Biochemist: The target is an HTH cro/C1-type domain-containing protein from Bacillales, possibly just one domain of it: MDKRNLRFMDVRQKLGLTQVEVAKNVGLSQSMIAHIEAGNKEPSKLYKLRIASLFSVSVEWLFYEQLYEGGVSYESKNSERLSNHS

The starting minibinder is: SEEFEGMSEEERQELVAFARNLRDFPLARHERRAREAGKSPDDPEMVREYLAFQRENKRNTFRNLAELFGEEAAREIAREAREEVEAELNQ

The predicted pose of the binder on its target:
Amino acid sequence: MDKRNLRFMDVRQKLGLTQVEVAKNVGLSQSMIAHIEAGNKEPSKLYKLRIASLFSVSVEWLFYEQLYEGGVSYESKNSERLSNHS
Amino acid sequence: SEEFEGMSEEERQELVAFARNLRDFPLARHERRAREAGKSPDDPEMVREYLAFQRENKRNTFRNLAELFGEEAAREIAREAREEVEAELNQ
């Protein structure tokens, strides 16, 4: 399965931004931007906000829709009522 | 007082500073786009595109703030940022 964040790469290129330029704008290293694009690392919430704002896209679209239904949403609410049938 | 469940004051100040400077990239993008098109930054079509992008960028940022940190925190951060910008422009 391709782990790359293709939406990140596509939007960055459409905006005419290099990875170095993104890194400078959001306060990360270029290496970190490359890892995020490759799907090797997940940025913190603050940096997700900074990146999504720079790109003018929703944070959900850029970072969370790639989990596609099977993912766990943010856990600021522990709303899960799991019945454990062991 | 408990701050581990809420936003720390340092984190909140970083978000307010971020929101204060939100116009910087849309403006820089606009200036580059006008230059690359061989047009004045005051060209009506360029300005219309710039304002549309800036408005959308602000809307998306507020939505992202609310999604990540909660609507009340997002409103408070946006209000403080707006107030700080207003204070700067009056100086």

Where do they meet?

Structural biologist: Binder helix 1 lies against target L15, L17, L46, L49, R50, S53 and L54. Helix 2 runs along target S56 to V59 and reaches K45 and L49. All structures and outcomes here are computed rather than measured.

Biochemist: Binder N57 rests on target S56, hydrogen bonding to it through its own backbone. Does N57Q compromise predicted binding?

Structural biologist: No, it's a predicted improvement and becomes the incumbent, the best design so far and the base for the next step. Q57 stays against target S56 and bonds to the target's L54 backbone, probably thanks to its extra reach. The pose shifts, and binder L22 and N64 pick up target S53.

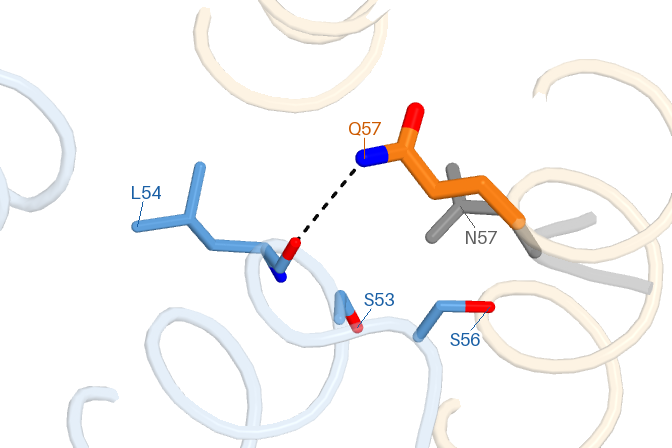
N57Q near target S53, L54 and S56, with the old side chain gray, the new one orange and target residues blue. The close-ups each come from a single predicted structure, whose polar contacts are dashed; the text follows the consensus of the predictions, so the two can differ.

Biochemist: F18, in helix 1, now sits against target V26, R50 and S53. With F18I, should we expect improvement?

Structural biologist: No, expect a steep decline. No reliable pose emerges. A shorter, branched side chain may fail to cover the surface the ring spans.

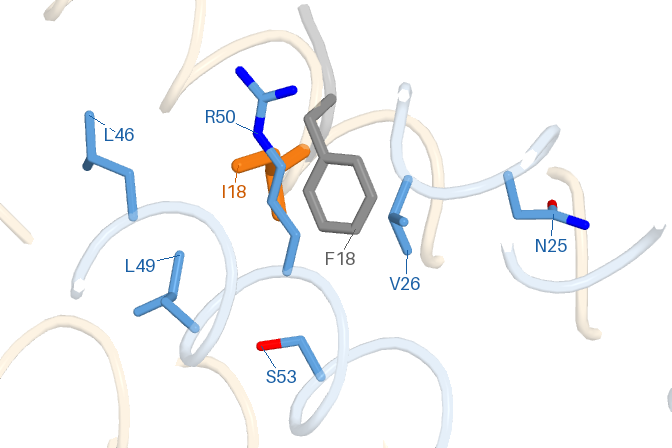
F18I laid onto the earlier pose, near target V26, L49, R50 and S53.

Biochemist: E84, in helix 3, has no stable target contact. How does predicted binding shift with E84L?

Structural biologist: It shifts upward, and we keep it. L84 makes no stable contact either, though binder R32 gains a salt bridge to target E21. Any effect is presumably indirect.

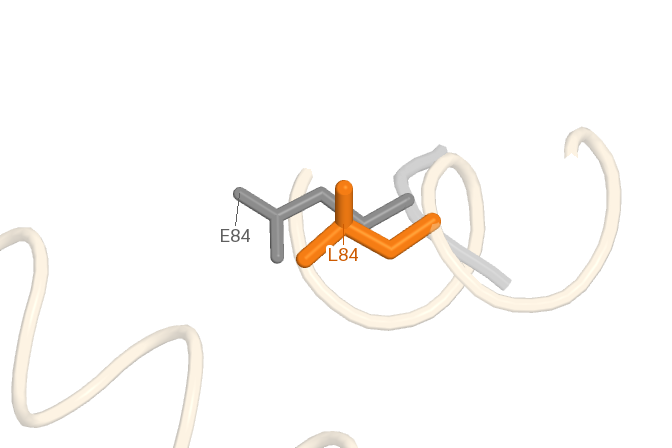
E84L, with no target residue close enough to draw.

Biochemist: R63, in helix 2, only grazes target S58. Does R63L compromise binding?

Structural biologist: No, it's a computed improvement, giving an incumbent with N57Q+E84L+R63L. L63 has no lasting target contact. Binder F18 settles against target V26 while binder N64 leaves target S58, but these changes don't clearly explain the gain.

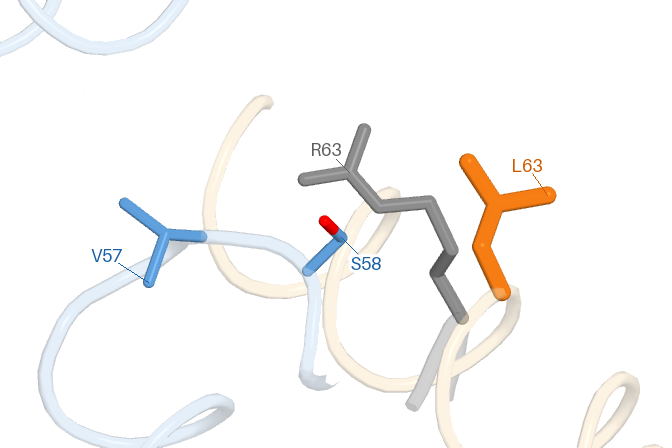
R63L near target V57 and S58.

Biochemist: Binder F18 covers target V26, R50 and S53, N60 hydrogen bonds to target S56, and F69 touches target L46. Should F18V+N60F+F69Y improve things?

Structural biologist: No, expect a decline. V18 meets target L49 and R50, F60 lies along target S56 to S58 without the hydrogen bonds, and Y69 moves to target K45. Losing the ring at 18 or those bonds could matter, but the replacements can't be judged separately.

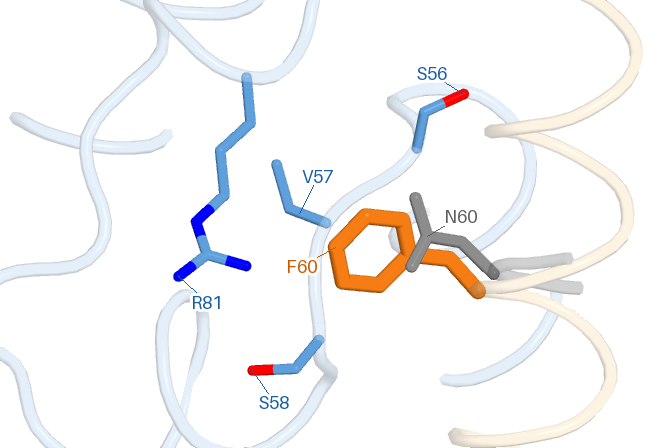
N60F near target S56, V57 and S58.

Biochemist: N64, in helix 2, bonds to target S53 and the backbone of V57 and V59, and touches L49 and V59. What does N64K do to binding?

Structural biologist: The prediction drops sharply, with no dependable pose. A compact amide both donates and accepts hydrogen bonds. Lysine is longer, charged and only donates, so it probably can't reproduce that network.

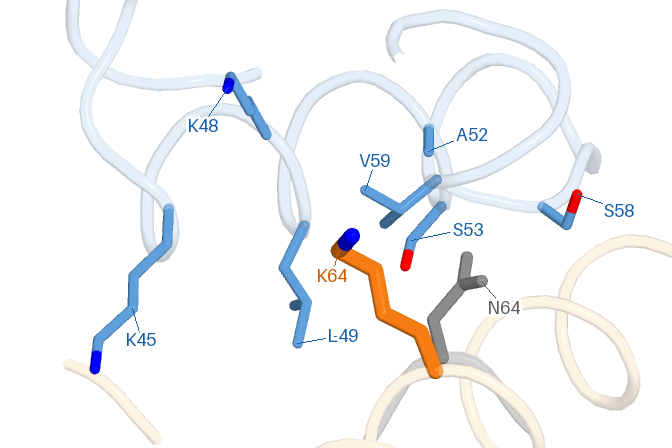
N64K laid onto the earlier pose, near target L49, S53, S58 and V59.

Biochemist: Binder E56, in helix 2, just brushes target S56. Does E56S compromise predicted binding?

Structural biologist: No, it roughly matches the incumbent, which stays. The new serine hydrogen bonds to target S56 through both backbone and side chain, perhaps merely replacing bonds to water.

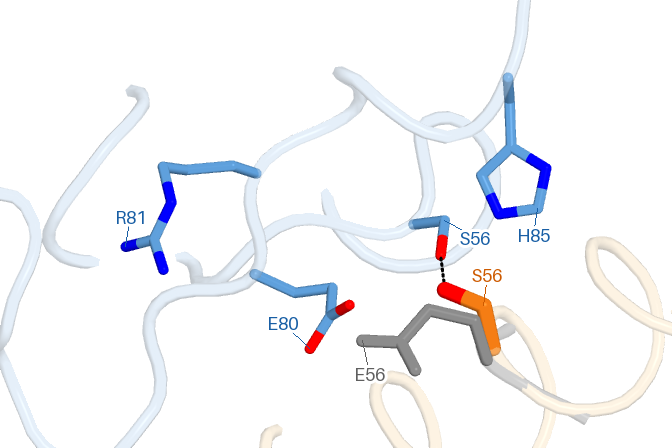
Binder E56S near target S56, E80, R81 and H85.

Biochemist: F25, in helix 1, lies on target L17 and L54. Should we expect F25L to help?

Structural biologist: No, expect a large decline. L25 keeps target L54 but trades L17 for N25, and binder F53 and Q57 lose their packing on target S56. Bridging both leucines seems to take more than a smaller hydrophobic group.

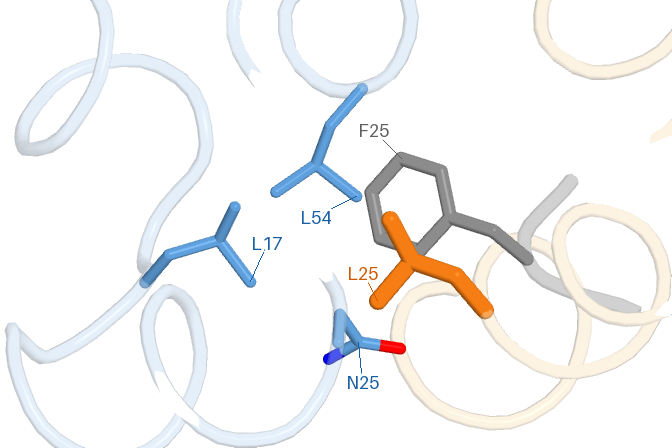
F25L near target L17, N25 and L54.

Biochemist: N60, in helix 2, bonds to both the side chain and backbone of target S56. How does binding shift with N60Q?

Structural biologist: In the model, it doesn't shift appreciably, so the incumbent stands. Q60 gives up those bonds and lies along target S56, V57 and S58. The broader contact may compensate.

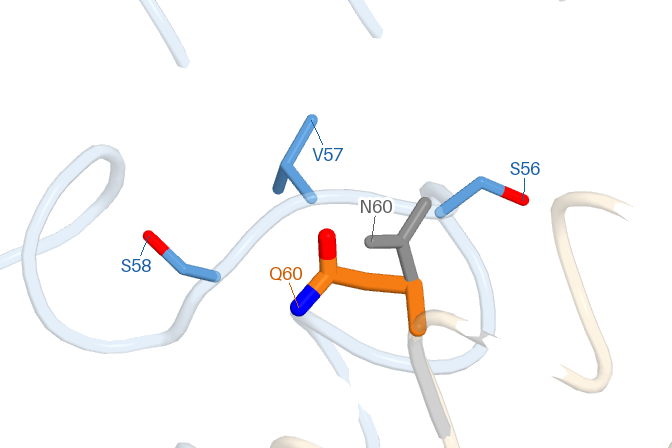
N60Q near target S56, V57 and S58.

Biochemist: In the binder's opening loop, E3 skims target K45 and E5 has no stable contact, while F18 sits on target V26, R50 and S53. Does E3K+E5A+F18H compromise binding?

Structural biologist: Yes, severely, by prediction. K3 and A5 hold no target contact. H18 keeps target V26 and R50, bonding to the latter's backbone, but loses S53. Its smaller, more polar ring is a suspect, though the charge changes could contribute.

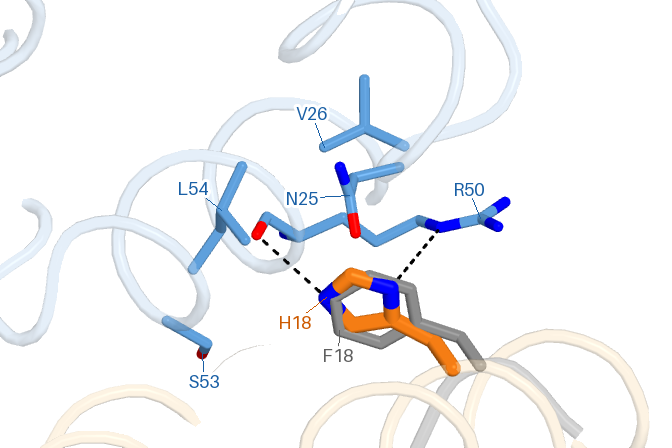
F18H near target V26, R50 and S53.

Biochemist: Back to binder F25, on target L17 and L54. Should we expect improvement from F25E?

Structural biologist: No, expect a major decline, with no convincing pose. Burying a carboxylate against leucines is costly. Taken with F25L, this suggests that both bulk and hydrophobicity matter.

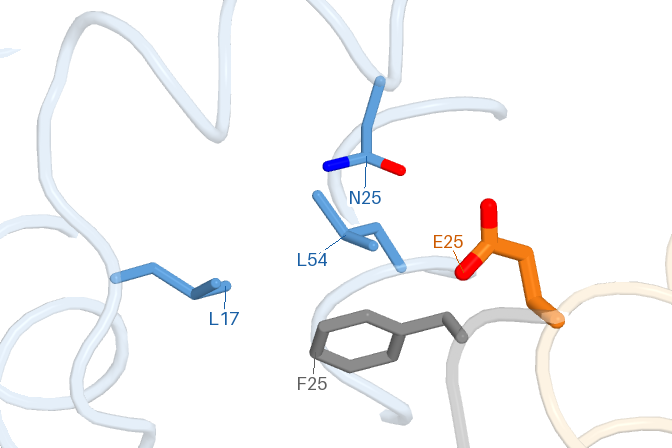
F25E near target L17, N25 and L54.

Biochemist: Binder Q57 bonds to the target's L54 backbone and rests on S56. Which way does Q57T move binding?

Structural biologist: Downward, in the prediction. T57 bonds to target S56 but loses L54. Like the original asparagine, it is probably too short to reach that backbone.

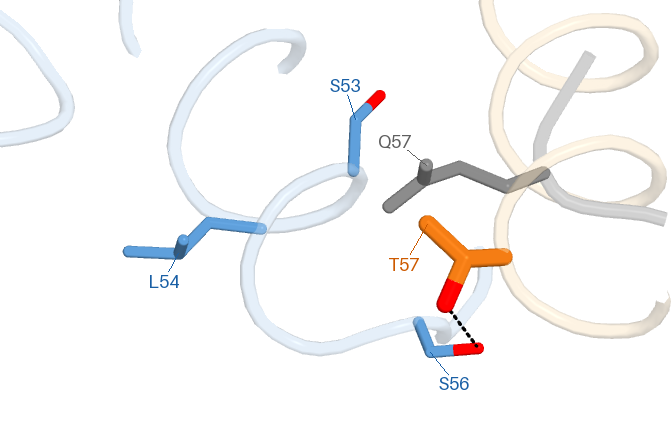
Q57T near target S53, L54 and S56.

Biochemist: R29, in helix 1, leans on target L15. Does R29H compromise binding?

Structural biologist: No, it's predicted to be about level, and the incumbent remains. H29 holds that contact and adds a bond to the target's L15 backbone. Arginine's charge seems dispensable here.

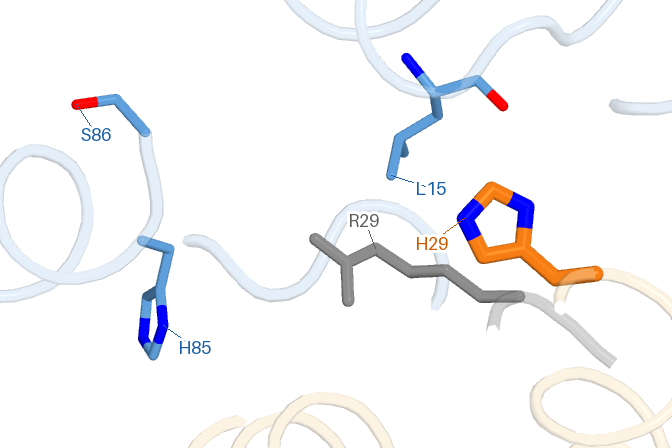
R29H near target L15, H85 and S86.

Biochemist: E11, early in helix 1, touches target L46. Would you expect E11Y to improve the binder?

Structural biologist: No, expect a marked decline. Y11 finds no stable contact, and binder F69 also loses target L46. The ring may disturb this end of the interface, though the contacts hardly explain so large a drop.

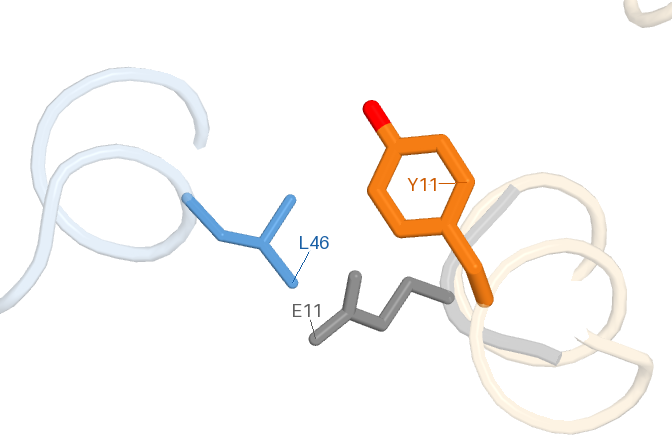
E11Y near target L46.

Biochemist: Binder S1 has no stable contact, F18 rests on target V26, R50 and S53, and F69 on target L46. How does binding shift with S1D+F18P+F69W?

Structural biologist: It's predicted to shift far downward. D1 stays unengaged, W69 meets target K45 and L49, and P18 only grazes target R50. Binder L22 loses target S53 and L54 too. Proline removes the aromatic ring and may distort helix 1, but its effect isn't isolated.

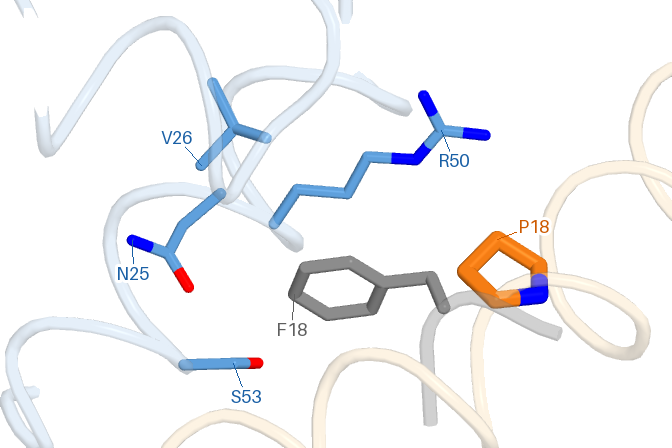
F18P near target V26, R50 and S53.

Biochemist: Binder A19, in helix 1, has no stable contact, E56 brushes target S56, and F69 touches target L46. Does A19V+E56S+F69L compromise binding?

Structural biologist: No, it's a predicted improvement, and all three are carried forward. Binder S56 bonds to target S56, while V19 and L69 make no lasting target contact. Binder F4 now lies on target K45 and L46, and binder M7 on target L46, perhaps using room left by F69. E56S alone was neutral, so the gain probably involves the other replacements or the combination.

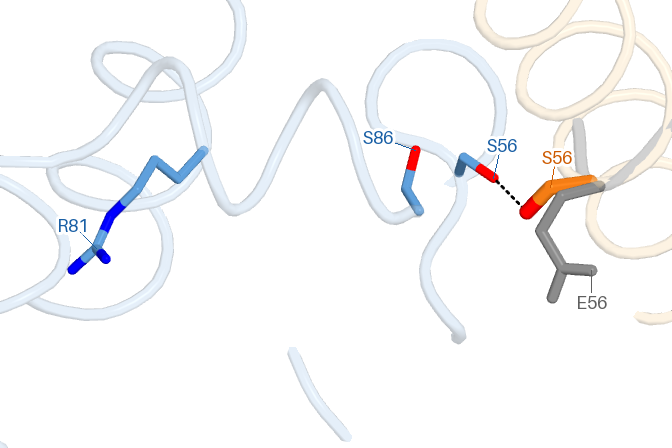
Binder E56S near target S56, R81 and S86.

Biochemist: Which design comes out best overall?

Structural biologist: That last one, with A19V+E56S+N57Q+R63L+F69L+E84L. It has a confidently modelled interface and is predicted to bind far better than the start: SEEFEGMSEEERQELVAFVRNLRDFPLARHERRAREAGKSPDDPEMVREYLAFQRSQKRNTFLNLAELLGEEAAREIAREARELVEAELNQ

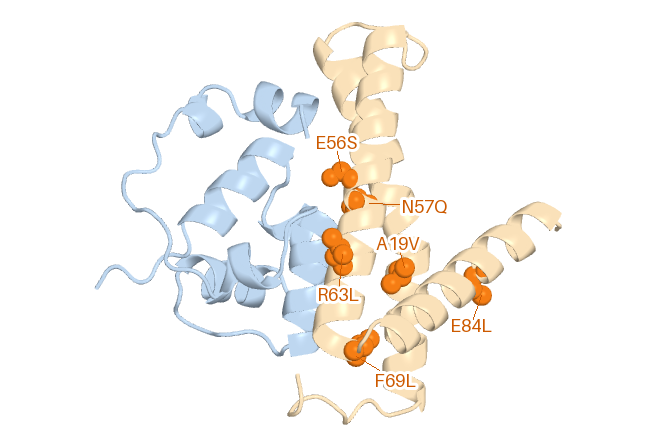
The final complex, with the target pale blue, the binder pale orange and side chains that differ from the start as orange spheres.

Biochemist: So what does this target want from a binder?

Structural biologist: The predictions favor large hydrophobic rings on helix 1: F18 against target V26, R50 and S53, and F25 across target L17 and L54. On helix 2 they favor amides of suitable length, with Q57 reaching the target's L54 backbone and N64 bonding to target S53 and the V57 and V59 backbone.

Around these, binder L22 covers target S53 and L54, L65 and L68 cover target L49, and F4 and M7 cover target L46, though none was varied. Binder positions 29, 56 and 60 tolerate the polar alternatives tried alone, and leucine is favored at 63 and 84 without stable target contact.

The predictions argue against replacing F18 or F25 with smaller or more polar residues, shortening Q57, or putting lysine at 64 or tyrosine at 11. An extra hydrogen bond alone is no guarantee of better predicted binding.